The target is the bacterial bifunctional protein PyrR.

Target sequence: MVENGSRVVMEARDIRSALERLAREIVEQPVDPNGLALVGIHTGGVFLAKRLETLISKKLKHSIPVGTLDITLYRDDWTRLHTQPVVRATNLPFPMDDRDVVLVDDVLYTGRTIRAALDALIDYGRPKRVQVAALVDRGHRELPICGQFIGIELKTRSDEQVNVLLKEKDGVDRVVIEQAAQARKA

Starting binder sequence: SRKERFFALFDQFSALLHKEGVNVPGKGFEMVRKKDGPALPIPQSFDKPLSPEAQALLDQMKAVARE

The predicted pose of the binder on its target:
């Protein structure tokens, strides 16, 4: 049942299955698993990166580093989006030099978040390579940035919002597409 | 600065690739590292051959990254 113009595109089991596949893909690539690290982009990407680490560590039988990255100061579109409820902190508690880093976000859209993340990441270390994982690719790319590990690809309209709900922040695992309120001319 | 000049080229390159419909699949970004500066991201592969104009921008990006 759809209310308020929203529709569910992933339930909890779909998210779990996608993350299992992504973890497998990341492990199966031809890289030294001792050189892997995950870096979650605040806020949804952080929770997804931590879940991915748990799945990857089971496959590798050892842990890999997980870091967090705040990209607010690296955005080129300074808008008033200070709704983050907590002090968001970049935390990279491992030597990053010479690692294969996988950046993790919840939604890949225009590519501008990833562009900002590259800018931010290089202030903190010197990884060998950077790849991108996202639970959802919603299209509408404005930069030539592709996700190497994508949970689901969606065709969306530009006036739709994709919301990734996660138990860690929202109490439920769900991906929802919502139609934005119709803009009224001011 | 070297980082600022690099990202100016990166953004020009990105805009050109977008116009030409070229994507960066596969291996992600190779990070070109210098002893006393940030590692700078060079795309590893492309899903189409680069135009001469795009290749020139990529070569300039690599040159700045290696300064």
């Amino acid at each position: 049942m759809v209310e308020n113009g929203s529709r569910v595109v992933m339930e909890a089991r779909d998210i779990r299955s996608a993350l299992e596949r992504l973890a497998r893909e990341i492990v199966e690539q031809p890289v030294d698993p001792n050189g892997l690290a995950l870096v979650g982009i605040h806020t949804g990407g952080v929770f997804l990166a931590k879940r991915l680490e748990t799945l990857i560590s089971k496959k590798l039988k050892h842990s890999i580093p997980v870091g967090t990255l705040d990209i607010t100061l690296y955005r080129d579109d300074w808008t008033r989006l200070h709704t983050q409820p907590v002090v968001r902190a970049t935390n990279l508690p491992f030597p990053m030099d010479d690692r294969d880093v996988v950046l993790v976000d919840d939604v890949l859209y225009t590519g501008r978040t990833i562009r900002a993340a590259l800018d931010a990441l290089i202030d903190y270390g010197r990884p060998k390579r950077v790849q991108v994982a996202a639970l959802v690719d919603r299209g509408h790319r404005e930069l030539p940035i592709c996700g190497q590990f994508i949970g689901i690809e969606l065709k969306t309209r530009s006036d739709e919002q994709v919301n990734v709900l996660l138990k860690e922040k929202d109490g439920v695992d769900r991906v929802v597409i919502e139609q934005a309120a119709q803009a009224r001319k001011a | 600065s070297r980082k600022e000049r690099f990202f100016a080229l990166f953004d020009q390159f990105s805009a050109l690739l977008h116009k030409e419909g070229v994507n960066v699949p596969g291996k992600g970004f190779e990070m070109v590292r210098k002893k006393d500066g940030p590692a700078l991201p060079i795309p590893q592969s492309f899903d189409k051959p680069l135009s001469p104009e795009a290749q020139a921008l990529l070569d300039q990006m690599k040159a700045v990254a290696r300064e």

The structures and effects on binding described here are all computational predictions, not measurements.

## Mutant 1: V24I/F29W/D36Y

In the binder's loop, V24 rests on target P144, F29 touches target L118 and pairs backbones with V130, and D36 grazes target R126. What happens when all three grow?

The combination is predicted to be very harmful, and the starting sequence remains the working design. The mutant cannot be placed reliably on the target. Tryptophan may be too bulky beside L118, but no single change can be blamed.

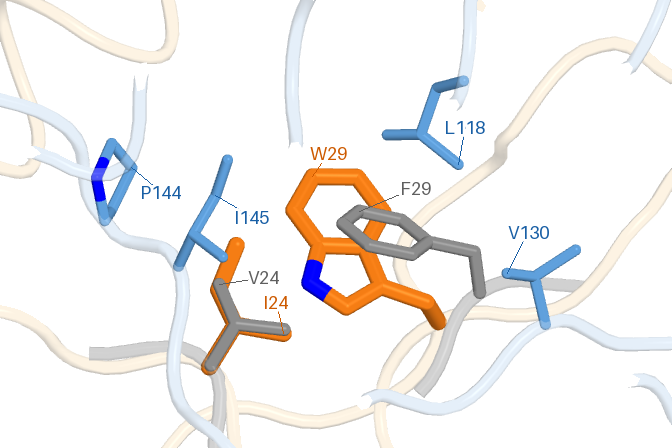
F29W and V24I, overlaid on the starting pose near target L118, V130, P144 and I145, with old side chains gray, new ones orange and target residues blue. Dashes in these pictures mark polar contacts in a single prediction; the text follows the consensus of the predictions, so the two can differ.

## Mutant 2: P41F

Binder loop residue P41 lies against target L118. Does phenylalanine suit this nonpolar spot?

P41F is predicted to be harmful and is dropped. The ring reaches target L118, I122 and V130, but binder K34 and K35 lose their backbone hydrogen bonds to target R126, and binder M31 leaves target R129. Fitting the ring probably displaces the loop.

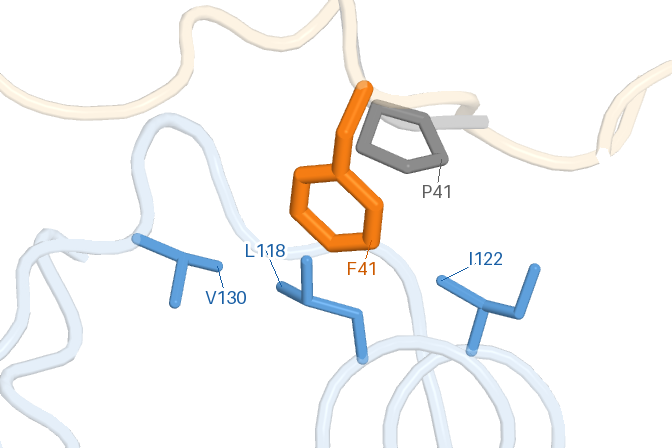
P41F with target L118, I122 and V130.

## Mutant 3: K27N/A39D

In the binder's loop, K27 brushes target R129 and Q131, while A39 sits against target R126. How does a more negative loop fare beside these arginines?

The prediction is harmful, so neither change stays. No dependable binding arrangement emerges, leaving no contacts to explain why the opposite charges fail to help.

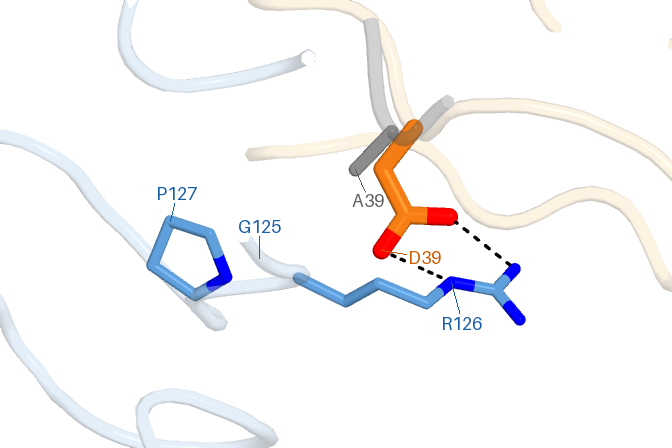
A39D with target G125, R126 and P127.

## Mutant 4: K34R/L40I

Binder K34 hydrogen-bonds to target R126 through its backbone, and binder L40 only skims target I122. Do two conservative loop changes matter?

They are predicted to be harmless but bring no real gain, and the working design stands. Both contacts persist, and binder E30 now touches target R129. A backbone bond and a glancing contact plausibly depend little on the exact side chain.

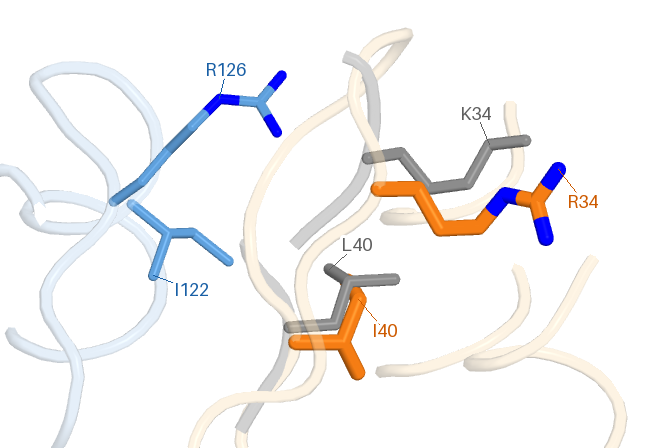
K34R/L40I with target I122 and R126.

## Mutant 5: F7H

F7, on the binder's first helix, lies across target R115, D119 and I122. Can a polar ring take its place?

F7H comes out as harmful in the prediction and is discarded. Histidine still touches R115 and hydrogen-bonds to D119, but leaves I122, while binder K3 loses its hydrogen bond and salt bridge to D119. The new bond apparently cannot repay those losses.

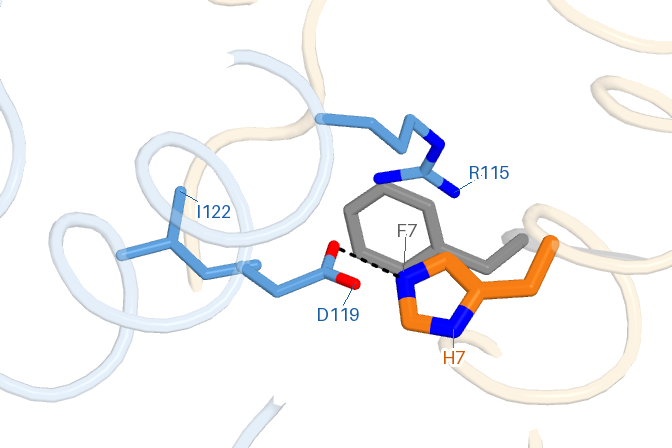
F7H with target R115, D119 and I122.

## Mutant 6: A39Y

Binder A39 offers target R126 only a methyl side chain. What does a tyrosine do there?

It is predicted to be harmful, so alanine stays. Tyrosine keeps the contact, and binder H18 gains a hydrogen bond to the backbone of target R141. However, the binder's K34 and K35 backbones release R126, and its M31 leaves target R129. P41F shows the same losses, suggesting that bulk here disturbs the loop.

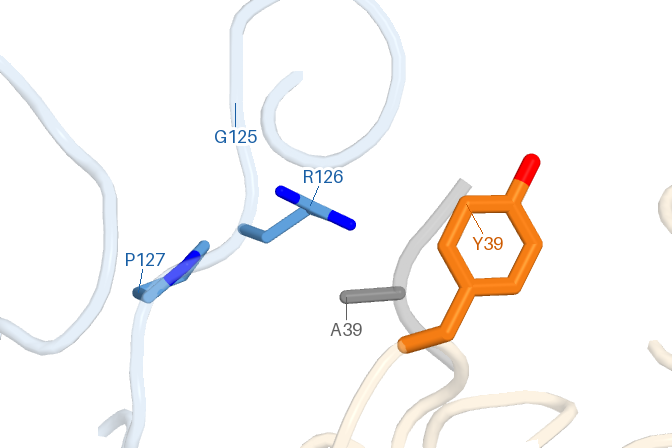
A39Y with target G125, R126 and P127.

## Mutant 7: G37F

Binder G37 makes only faint contact with target R126. Is there a use for a side chain at this point in the loop?

Phenylalanine is expected to be harmful and is not kept. Its contact remains faint, and binder K35 loses its backbone bond to R126. Glycine's flexibility may help the loop make that bond.

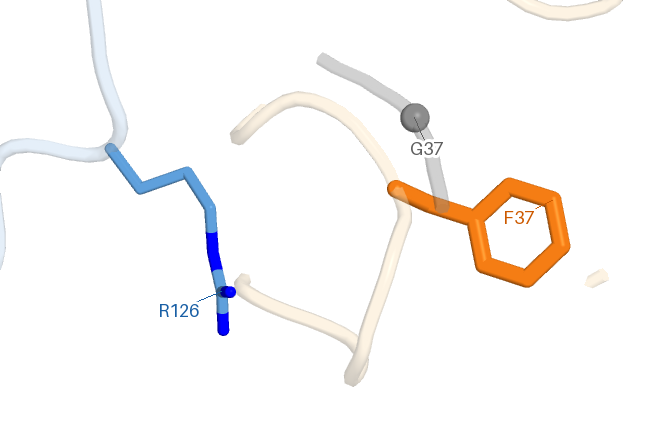
G37F with target R126.

## Mutant 8: F7E/A39Q

Binder F7 covers target R115, D119 and I122, and binder A39 meets target R126. Would polar side chains serve these largely charged neighbours?

Together they are predicted to be very harmful and are set aside. The binder has no convincing placement. Glutamate may sacrifice the ring's packing while repelling D119, although A39Q could also contribute.

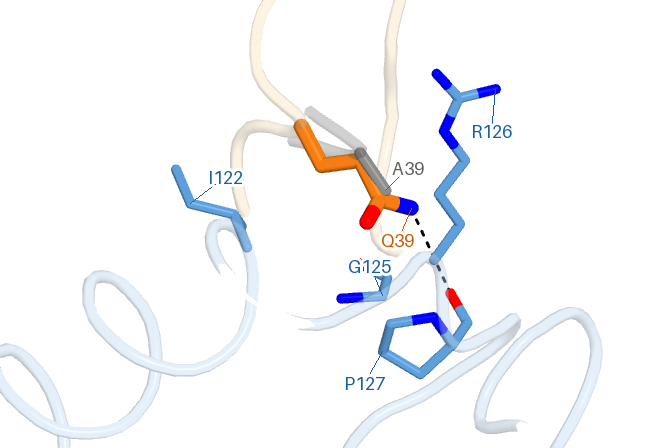
A39Q with target I122, G125, R126 and P127.

## Mutant 9: P25K/V32Y/P38K

Along the binder's loop, P25 grazes target C146 and Q148, V32 has no consistent partner, and P38 rests on target I122. What follows from replacing both prolines and the valine?

The trio is predicted to be very helpful, and this mutant becomes the working design. Binder K38 forms a salt bridge with target D123, whereas K25 hardly reaches the target and Y32 still lacks a partner. The backbones of binder G26 and K27 gain hydrogen bonds to target Q148 and Q131 respectively, and binder E30 settles against target R129. The new charge pair and a backbone freed from proline's constraints may both help, but their effects are not separated.

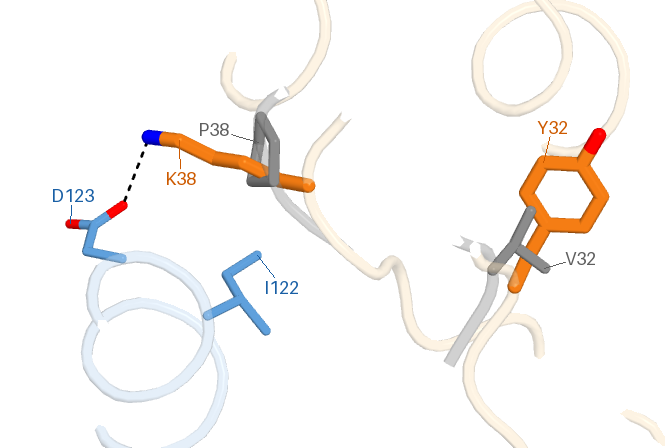
P38K and V32Y with target I122 and D123.

## Mutant 10: F7L/E30K/K38I

Binder E30 and K38 now form salt bridges with target R129 and D123, while binder F7 still covers target R115, D119 and I122. How does the interface respond when all three are replaced?

The predicted effect is very harmful, and the working design is retained. No reliable complex results. Removing both charge pairs and putting lysine near R129 are plausible causes, as is losing the aromatic ring.

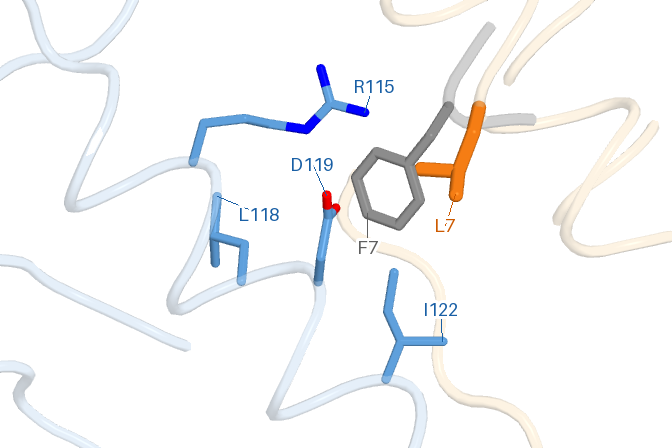
F7L with target R115, L118, D119 and I122.

## Mutant 11: F7N/K35R

Binder F7 presses on target R115, D119 and I122, and binder K35 now just brushes target R126. Could the hydrogen-bonding groups of asparagine and arginine do more?

This pair is predicted to be very harmful and is rejected. N7 hydrogen-bonds to R115 and D119 but gives up the ring's packing, and R35 finds no lasting partner. Binder R33 leaves target K128 and approaches the like-charged R126, while binder K27 loses its bond to target Q131. As with F7H, hydrogen bonds seem a poor trade for packing, though two changes are involved.

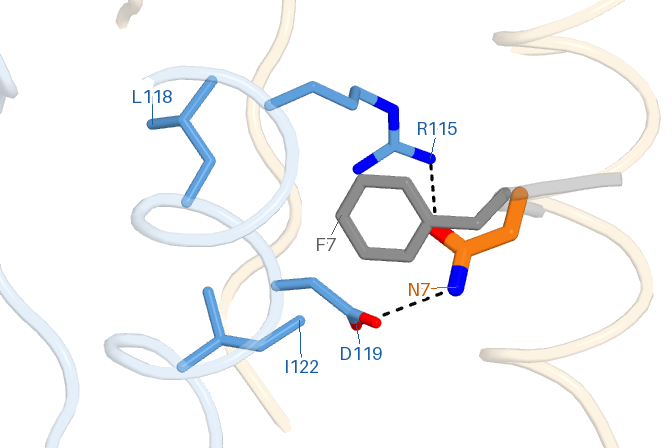
F7N with target R115, L118, D119 and I122.

## Mutant 12: R33D

Binder loop residue R33 forms a salt bridge with target D98 but also lies against the positive target residues R126 and K128. Which charge does this mixed site prefer?

The reversal is predicted to be very harmful, so arginine stays. Aspartate holds no steady contact, and the binder also loses its K27, E30 and K34 bonds to target Q131, R129 and R126 respectively. Arginine's long reach to D98 probably anchors much of the loop.

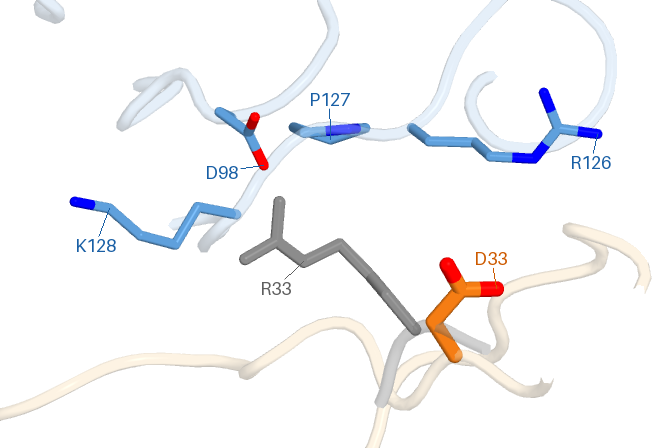
R33D with target D98, R126, P127 and K128.

## Mutant 13: V24R/K27H/R33E

Binder V24 touches target P144, the K27 backbone bonds to target Q131, and R33 pairs with target D98. Does a longer acid at 33, with two other loop changes, behave differently?

It too is predicted to be very harmful, and nothing carries forward. The binder's position becomes uncertain. Losing the D98 salt bridge would fit with R33D, but the other changes may add to the damage.

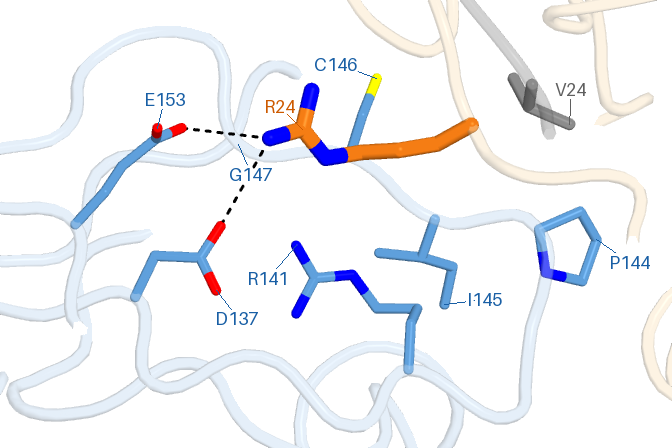
V24R with nearby target residues including R141, P144, I145 and C146.

## Mutant 14: F7Y/H18E

On the binder's first helix, F7 contacts target R115, D119 and I122, and H18 leans on target E142. What comes of adding a hydroxyl to one and making the other acidic?

The computed result is very harmful, so both changes are dropped. No trustworthy arrangement is found. Glutamate may repel E142, or the hydroxyl may fit poorly; this mutant cannot distinguish the two.

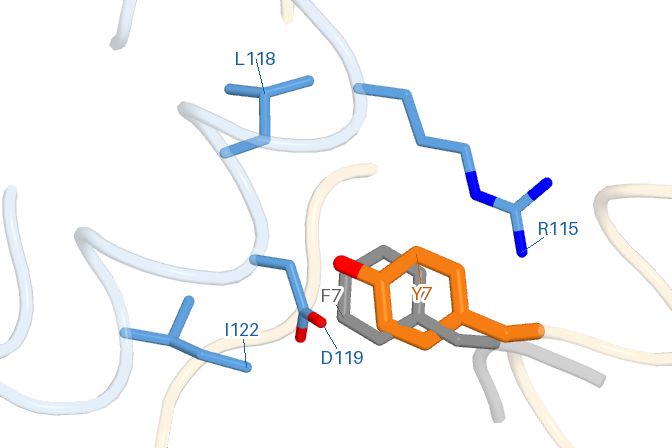
F7Y with target R115, L118, D119 and I122.

## Mutant 15: F29L

Binder F29 now touches target L118 and I145 and pairs backbones with target V130. Does this position need its ring?

Leucine is predicted to be helpful and joins the working design. It keeps the L118 contact and the backbone pairing but leaves I145. Binder G26 also loses its bond to target Q148, and E30 its salt bridge to target R129. The contacts do not explain the gain, though a smaller nonpolar side chain may fit with less strain.

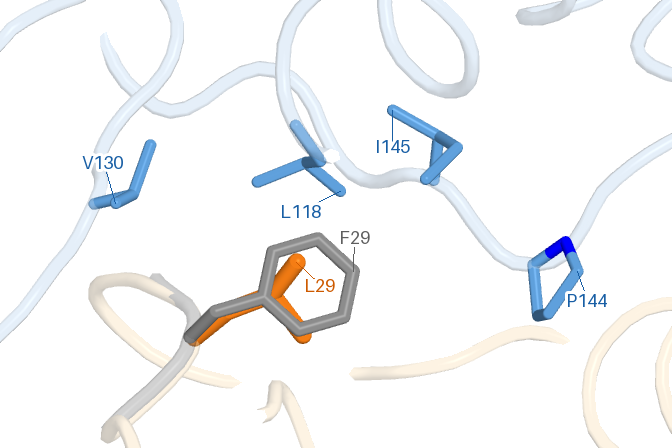
F29L with target L118, V130, P144 and I145.

## Mutant 16: S14F/H18K

Binder S14 lies against target L143 and P144, while binder H18 touches target E142 and hydrogen-bonds to the backbone of R141. How does this target loop receive phenylalanine and lysine?

The prediction is helpful, and both enter the working design. F14 extends to target I145, and K18 keeps the R141 bond without the E142 contact. Binder N23 now touches target P144, V24 trades packing on P144 for a backbone bond to it, and K35 regains its bond to target R126. Better coverage of the nonpolar patch is a likely reason, although K18 may share the credit.

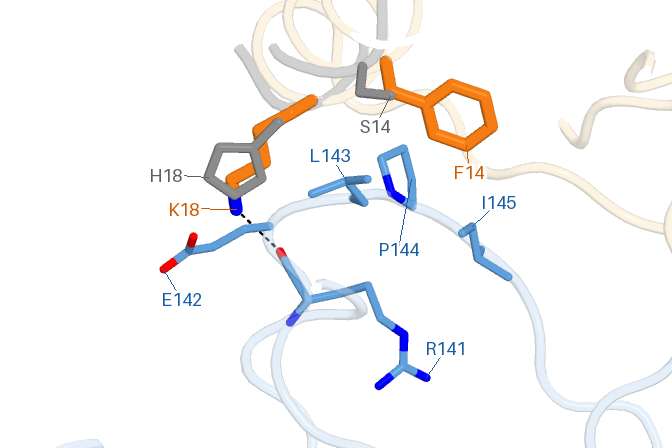
S14F/H18K with target R141, E142, L143, P144 and I145.

## Mutant 17: F14L

Binder F14 spans target L143, P144 and I145. Does it matter whether this side chain is aromatic?

F14L is predicted to be harmless, with no clear advantage, so phenylalanine stays. Leucine reaches the same residues, although binder F7 slips off target D119 and N23 off target P144. Nonpolar bulk seems to matter more here than the ring itself.

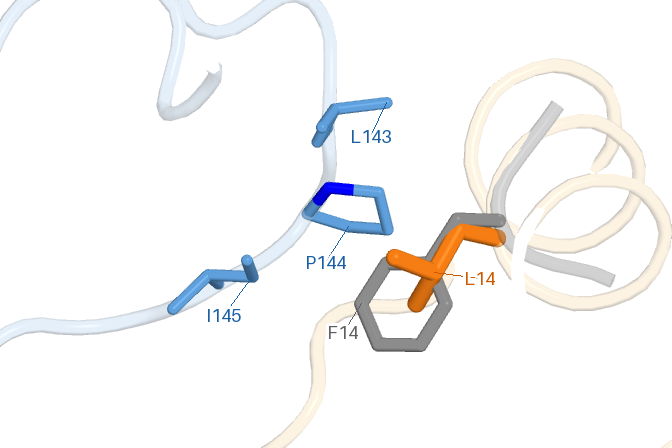
F14L with target L143, P144 and I145.

## The resulting design

The best design carries S14F/H18K/P25K/F29L/V32Y/P38K. It is predicted to bind far better than the start, with a confidently modelled interface.

Final sequence: SRKERFFALFDQFFALLKKEGVNVKGKGLEMYRKKDGKALPIPQSFDKPLSPEAQALLDQMKAVARE

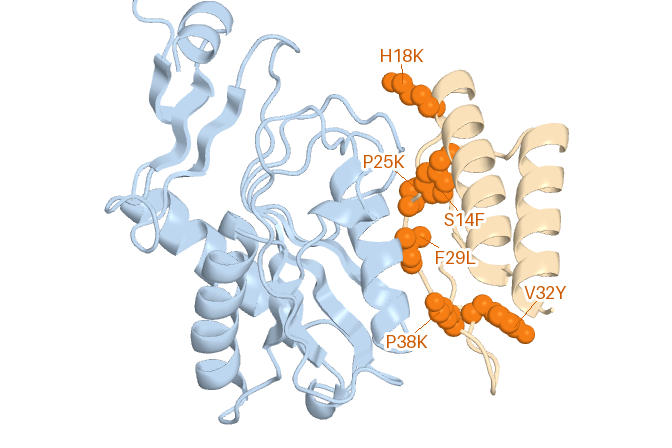
The final complex, with the target pale blue, the binder pale orange and side chains that differ from the start as orange spheres.

## What PyrR wants from a binder

On the binder's first helix, the predictions favor phenylalanine at 7, against target R115, D119 and I122. Every mutant replacing it fares worse, though only histidine is tried alone. Binder K3 and D11, never varied, flank it with salt bridges, K3 to target D119 and D123 and D11 to target R115. At 14, either phenylalanine or leucine suits target L143, P144 and I145, with lysine at 18 alongside.

In the binder's loop, the predictions favor leucine at 29 against target L118, with the backbones of 29 and 31 paired to target V130 and K128. They favor arginine at 33 for target D98 and, as part of a combined change, lysine at 38 for target D123. They disfavor an acid at 33, polar replacements at 7, and aromatic bulk at 37, 39 or 41, which costs the loop backbone hydrogen bonding to target R126.